Biochemist: The target is a RidA family protein from Halobacteria, with this sequence: MKPIEPAGHSPPVPISPGVTHDDLLFVSGQVPQEPDSGRILGDDVETQTEAVLENLESVLNEADASLDDVVKTQVFLADIADFDGMNEAYETIVPEPYPARSAVEVGGLVGDILVEIEAIAVVDRD

The binder is an antibody Fv, numbered sequentially along each chain, and it starts as: VH: QVQLVQSGAEVKKPGASVKLSCKASGFTFTYSGISWVRQAPGQGLEWMGEIRTLSRAINYAQKFQGRVTITADTSTSTAYMELSSLRSEDTAVYYCARRPTPFDEDPDPPLRYLFPSWGQGTLVTVSS VL: DIQMTQSPSSLSASVGDKVTITCHASQGISKKLAWYQQKPGKAPKPLIYAASNLQSGVPSRFSGGGSGADYTLTISSLQPEDFATYYCQQHKYRSRTFGQGTKVEIK

Predicted starting complex, target first:
């Protein structure tokens, strides 16, 4: 198990931003936070989804991967009514062919955020 | 103030490569994308690609895939674009342009989708 | 990549004329469209974002509109400094695309 951490981004909670095991990279749920300050970015789900996906890309890049290598995502929404707004940002950023996906409303997200996304990618084995 | 200062004009022969630079100041470099846009004489604007400087993720226009390489050096706040296998039709002015991301603390969110700031342009001439 | 087609490719007009430029996207872009002005030898400047919102410092004679795949830029009363080339650009997707441009010339 090899932890993956983007430069200058150290989580204040007991997680690794990503973990490789064999040819799989597991990316922790990304939130719409500015990397250095932890400030939540954006008042709407479209902006927050964009920020989440930028943070997800940072973790992928540290493992020499990209969004093209992602095979599964899980989208956690504070409110299912935001599904279309999340998709609008998601489809502009995530390349085809799209990964397998679940998108669900949850009882709560840590912080006052609208969206969190975790991912699984396929990477080169080291 | 936001500035993008590009390297100087280049004259190249067909088949050569060119590497242009774009030095940024007046904003947090890692909180922006840097795009490259070219314009042949008398022609329109042609987006070539963009690097997101924090993640180093890159998107290339399909037309340039395989010939263009875009990179960035965060320690010098400089983006680079290298175009290989030059042809006479690659004669153009090459601009770099800033695209703010959501991480930029700019209070005007719609600007994240535009190019509010451009370099002065670099003329590349490809001739035999 | 989304294709952006402007009409007309060029036009001649006099100071005081009303000018309308159209931009057609190959698919709907949800009003995520910008307009840029470019004068010879200069980098483009943004005029309008999100189809209809004026950039700070842009004169009110400029306006934008449209939805879906079809958009317009209007200059209500052309001024000498407005003779330039105008480009639309979709900003819905990361792979940006520009229209081919519309040159506005002095009649």
């Amino acid at each position: 198990m090899k932890p993956i951490e983007p430069a200058g981004h150290s989580p204040p909670v007991p997680i690794s931003p990503g973990v490789t095991h064999d040819d799989l990279l597991f990316v922790s749920g990304q939130v719409p936070q500015e990397p250095d300050s932890g400030r939540i970015l954006g008042d709407d789900v479209e902006t927050q989804t964009e920020a989440v996906l930028e943070n997800l890309e940072s973790v992928l890049n540290e493992a020499d991967a990209s969004l093209d290598d992602v095979v599964k995502t899980q989208v956690f929404l504070a409110d299912i009514a935001d599904f279309d707004g999340m998709n609008e940002a998601y489809e502009t950023i995530v390349p085809e062919p799209y990964p397998a996906r679940s998108a669900v409303e949850v009882g709560g997200l840590v912080g006052d955020i609208l969206v969190e996304i975790e991912a699984i990618a396929v990477v080169d084995r080291d | 103030q936001v500035q993008l200062v590009q390297s100087g004009a280049e004259v190249k022969k067909p088949g050569a490569s060119v590497k242009l630079s774009c030095k940024a100041s007046g904003f947090t470099f890692t909180y922006s994308g840097i795009s490259w846009v070219r314009q042949a004489p008398g022609q329109g604007l042609e987006w070539m690609g963009e690097i997101r400087t924090l993640s180093r993720a890159i998107n290339y226009a399909q037309k340039f895939q395989g010939r263009v390489t875009i990179t960035a050096d965060t320690s010098t706040s400089t983006a680079y674009m290298e175009l290989s296998s030059l042809r006479s039709e690659d004669t153009a002015v090459y601009y770099c342009a800033r695209r703010p991301t959501p991480f930029d603390e700019d209070p005007d969110p719609p600007l994240r989708y535009l190019f509010p700031s451009w370099g002065q342009g670099t003329l590349v001439t490809v001739s035999s | 990549d989304i294709q952006m087609t402007q009409s007309p490719s060029s036009l001649s007009a006099s100071v005081g004329d009303k000018v309308t430029i159209t931009c057609h996207a190959s698919q709907g872009i949800s009003k995520k469209l910008a307009w840029y002005q470019q004068k010879p030898g200069k980098a483009p400047k943004p005029l309008i974002y999100a189809a209809s919102n004026l950039q700070s410092g842009v004169p009110s004679r400029f306006s934008g509109g449209g939805s879906g795949a079809d958009y317009t830029l209007t200059i209500s009363s052309l001024q000498p400094e407005d003779f330039a080339t105008y480009y639309c650009q979709q900003h819905k997707y990361r792979s940006r695309t520009f229209g081919q441009g519309t040159k506005v010339e002095i009649k």

Where does it sit?

Structural biologist: Every structure and outcome here comes from prediction rather than measurement. The Fv covers an acidic helix bearing the target's E50, E54 and E57, the loop around E34 and P35, and the helix around T92. Heavy CDR-H2 and CDR-H3 supply much of the contact, with CDR-H1 and light CDR-L3 alongside. I'll call antibody residues heavy or light; the others are the target's.

Biochemist: After heavy S55D, in CDR-H2, how well does this binder bind?

Structural biologist: Probably far less well than before. The serine rests against E57 and S58, with a backbone hydrogen bond to N61. With aspartate, no reliable pose emerges. A carboxylate beside E57 would plausibly be repelled, though size could matter too.

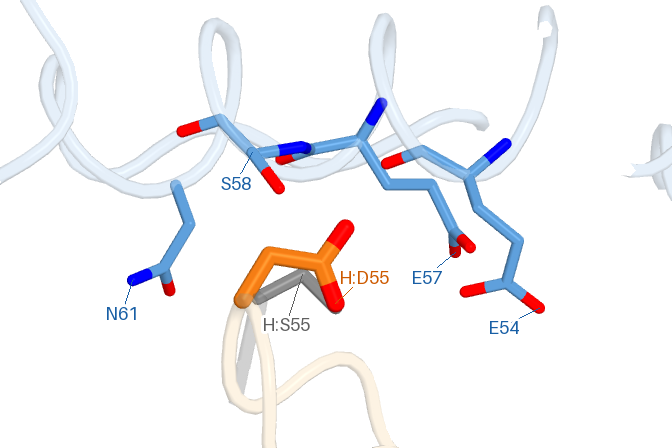
Heavy S55D laid onto the earlier pose near E54, E57, S58 and N61, with the old side chain gray, the new one orange and target residues blue. Each close-up shows one of several predicted models, with close polar atoms joined by dashes; the text goes by what most predictions agree on, which may be fewer bonds.

Biochemist: Is heavy S55V expected to be affinity-enhancing or affinity-reducing?

Structural biologist: Expected to be strongly reducing. Valine also leaves the complex without a dependable model. It is uncharged, so repulsion can't be the whole story; this spot against the helix may need something small and polar.

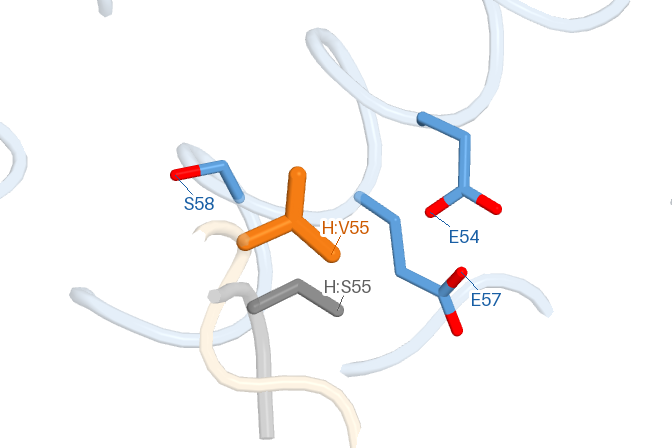
Heavy S55V with target E54, E57 and S58.

Biochemist: Is heavy F103K, in CDR-H3, harmful or helpful?

Structural biologist: Very harmful, the prediction says. The ring lies among P35, L41, A51, E54 and N55, and with lysine the docking becomes uncertain. Acidic as the target is, this patch seems to want a broad nonpolar surface.

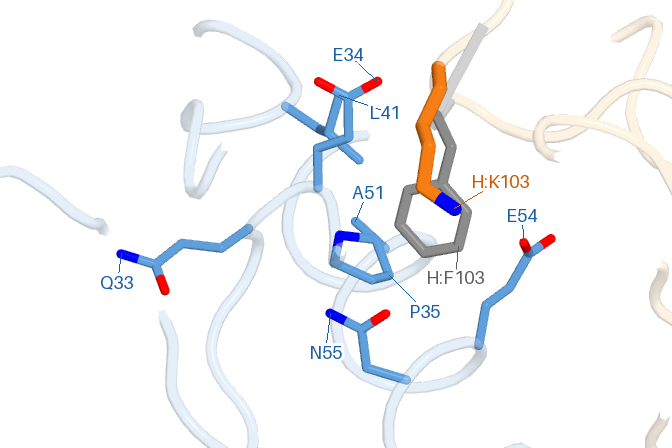
Heavy F103K with target P35, L41, A51, E54, N55 and their neighbors.

Biochemist: How does binding fare after heavy P107S, in the same loop?

Structural biologist: It is predicted to improve, so this becomes the working design. Neither proline nor serine makes lasting contact with the target, though heavy R112 now leans on E50. Removing proline's constraint may let the loop settle differently, but the contacts don't establish that.

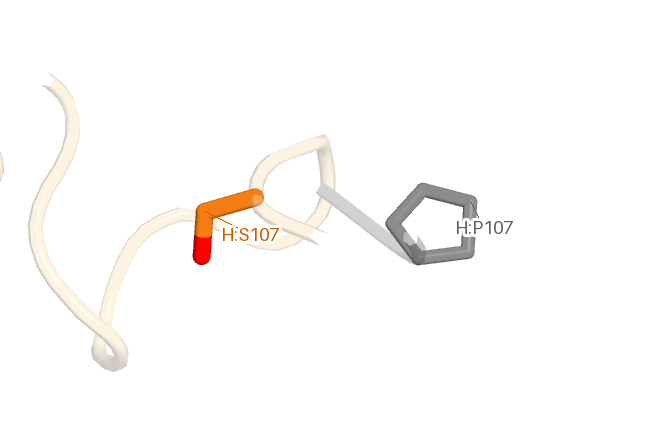
Heavy P107S, with the old binder laid onto the new pose and no target residue close enough to draw.

Biochemist: Should heavy L54F, in CDR-H2, enhance or reduce affinity?

Structural biologist: It is expected to enhance it, and the change is carried forward. Leucine only grazes P35 and S58, whereas phenylalanine sits against P35, E54 and N55. Heavy R52 and heavy S55 also gain contact with E54, the serine adding a hydrogen bond, while heavy F103 gives up P35. The larger side chain seems to span a gap between the target's loop and helix.

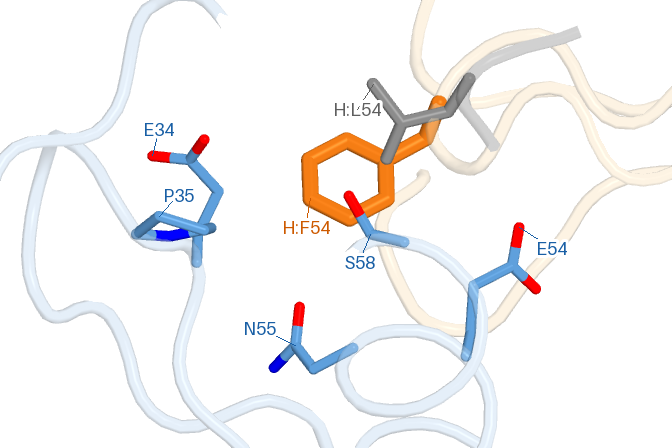
Heavy L54F with target E34, P35, E54, N55 and S58.

Biochemist: Does light R94E, in CDR-L3, hurt or help?

Structural biologist: It apparently hurts predicted binding badly. Arginine forms a salt bridge with E57 and rests on I93. Glutamate loses both and puts a negative charge near E57, presumably turning attraction into repulsion.

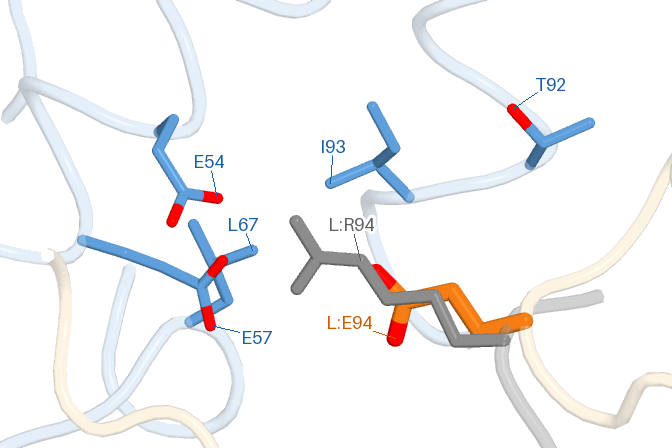
Light R94E with target E54, E57, L67, T92 and I93.

Biochemist: How well does it bind with heavy P102K, in CDR-H3?

Structural biologist: Probably much less well. Proline fits against T47 and E50, and the lysine variant has no trustworthy pose. Lysine could in principle pair with E50, but proline's compact shape and hold on the backbone appear to matter more.

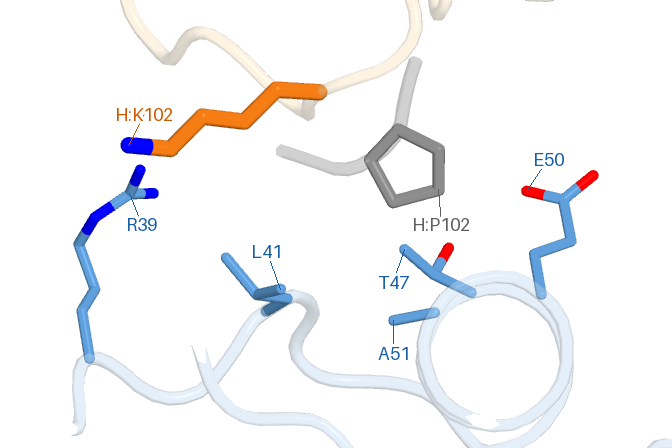
Heavy P102K laid onto the earlier pose near R39, L41, T47, E50 and A51.

Biochemist: What is the expected effect on affinity of heavy R52N, in CDR-H2?

Structural biologist: A reduction. In the working design, arginine lies against E54; asparagine hydrogen-bonds to it instead. Heavy S55 shifts its hydrogen bond from E54 to E57, heavy A57 meets E57, heavy F103 regains P35, and heavy R56 loses its salt bridge with E62. The new contacts apparently don't compensate, perhaps because a positive charge is gone from beside the acidic helix.

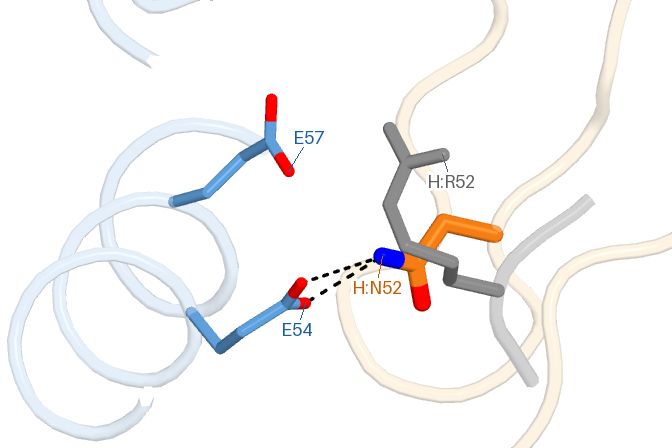
Heavy R52N with target E54 and E57.

Biochemist: Is heavy S55Y harmful or helpful?

Structural biologist: Very harmful, going by the model. Serine now hydrogen-bonds to E54 while nestling against E57 and S58, and tyrosine yields no convincing complex despite keeping a hydroxyl. Aspartate, valine and tyrosine are all larger than serine, so lack of room is the simplest shared explanation.

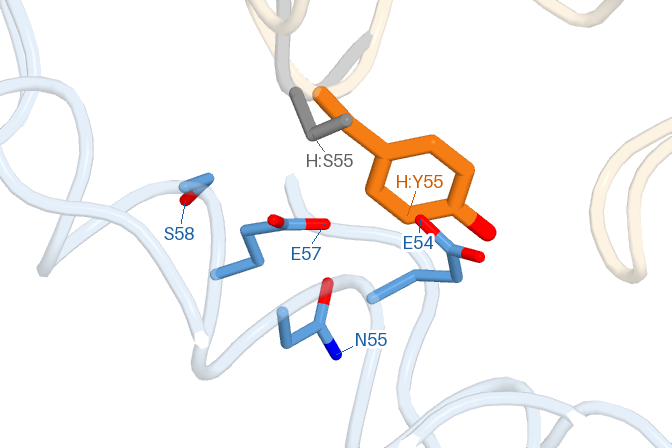
Heavy S55Y with target E54, N55, E57 and S58.

Biochemist: After light K32N, in CDR-L1, how well does it bind?

Structural biologist: Probably less well than the working design. Lysine lies along E88 and forms a salt bridge with it. Asparagine, shorter and neutral, hardly reaches E88, which likely accounts for the loss.

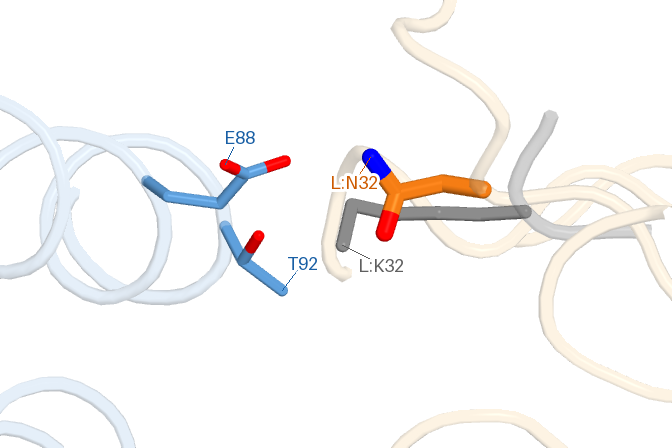
Light K32N with target E88 and T92.

Biochemist: Is heavy Y31D, in CDR-H1, expected to raise or lower affinity?

Structural biologist: Expected to lower it sharply. Tyrosine rests on E34, and with aspartate the binder can't be placed with confidence. The change removes a broad ring and brings acid toward acid; either could be responsible.

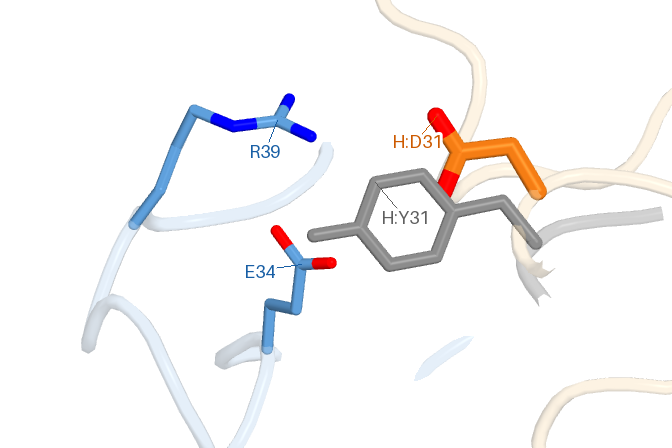
Heavy Y31D with target E34 and R39.

Biochemist: Is heavy A57G, in CDR-H2, harmful or helpful?

Structural biologist: Helpful, the prediction suggests, and it joins the working design. Alanine and glycine both just brush the target's E57 and N61. Nearby, heavy F54 gains contact with S58, and heavy S55 hydrogen-bonds to E57 in place of E54, also losing its backbone bond to N61. Glycine may let the loop reseat itself, though these exchanges don't clearly explain the gain.

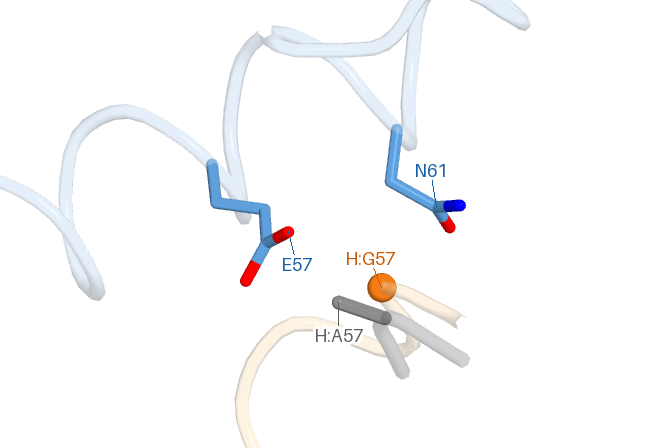
Heavy A57G with target E57 and N61.

Biochemist: How well does it bind after heavy G57P?

Structural biologist: Probably far less well. Glycine makes only glancing contact, yet proline leaves the pose unresolved. Glycine over alanine over proline is the order you would expect if this turn needs backbone freedom.

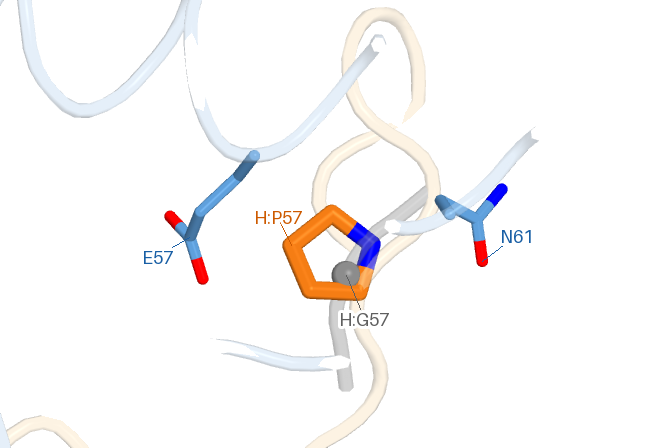
Heavy G57P with target E57 and N61.

Biochemist: Would light R94K be affinity-enhancing or affinity-reducing?

Structural biologist: Expected to be reducing. Lysine stays against I93 and hydrogen-bonds to its backbone, but the salt bridge with E57 is lost. Taken with the glutamate round, that suggests positive charge is only part of the need, and arginine's reach and broad tip also count.

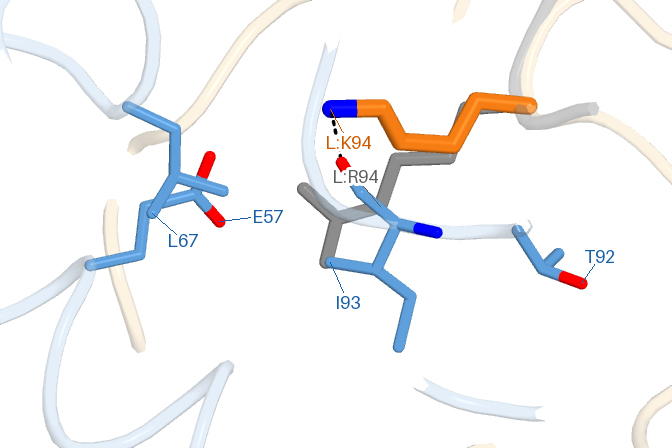
Light R94K with target E57, L67, T92 and I93.

Biochemist: Does heavy F54R hurt or help?

Structural biologist: Neither, apparently: predicted binding is about level, and phenylalanine stays. The ring now touches H9, P35, N55 and S58. Arginine keeps P35 and trades the rest for a salt bridge with E34. Both reach farther than leucine, so the position seems to reward reach without requiring a ring.

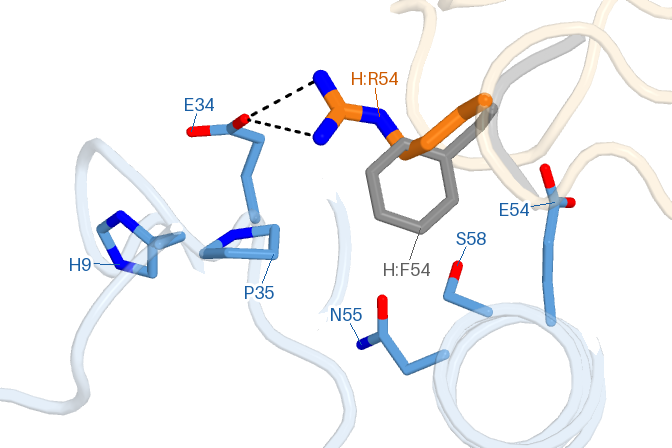
Heavy F54R with target H9, E34, P35, E54, N55 and S58.

Biochemist: Which design comes out best overall?

Structural biologist: The one carrying heavy L54F/A57G/P107S, which is predicted to bind far better than the start and has a confidently modelled interface. Its sequence is: VH: QVQLVQSGAEVKKPGASVKLSCKASGFTFTYSGISWVRQAPGQGLEWMGEIRTFSRGINYAQKFQGRVTITADTSTSTAYMELSSLRSEDTAVYYCARRPTPFDEDSDPPLRYLFPSWGQGTLVTVSS VL: DIQMTQSPSSLSASVGDKVTITCHASQGISKKLAWYQQKPGKAPKPLIYAASNLQSGVPSRFSGGGSGADYTLTISSLQPEDFATYYCQQHKYRSRTFGQGTKVEIK

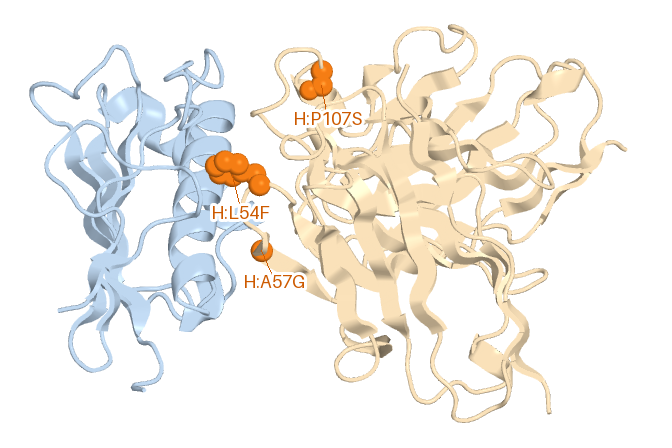
The whole final complex, target pale blue and binder pale orange, with side chains that differ from the start as orange spheres.

Biochemist: So what does this target want from a binder?

Structural biologist: The predictions favor close-fitting side chains with positive charges around them. Heavy F103 covers the patch at L41, heavy P102 fits against T47, E50 and A51, and heavy Y31 rests on E34. Heavy 54 does best with something large that reaches P35, either phenylalanine or arginine. Arginines at heavy 52 and light 94 pair with E57, and lysine at light 32 with E88. Heavy R112 pairs with E50, though no round tests it.

They also favor a small serine at heavy 55 and, probably for the sake of loop shape, glycine at heavy 57 and serine over proline at heavy 107. They argue against acids facing the target's glutamates, extra bulk at heavy 55, proline at heavy 57, and replacing heavy P102 or heavy F103 with lysine, however acidic the surrounding surface.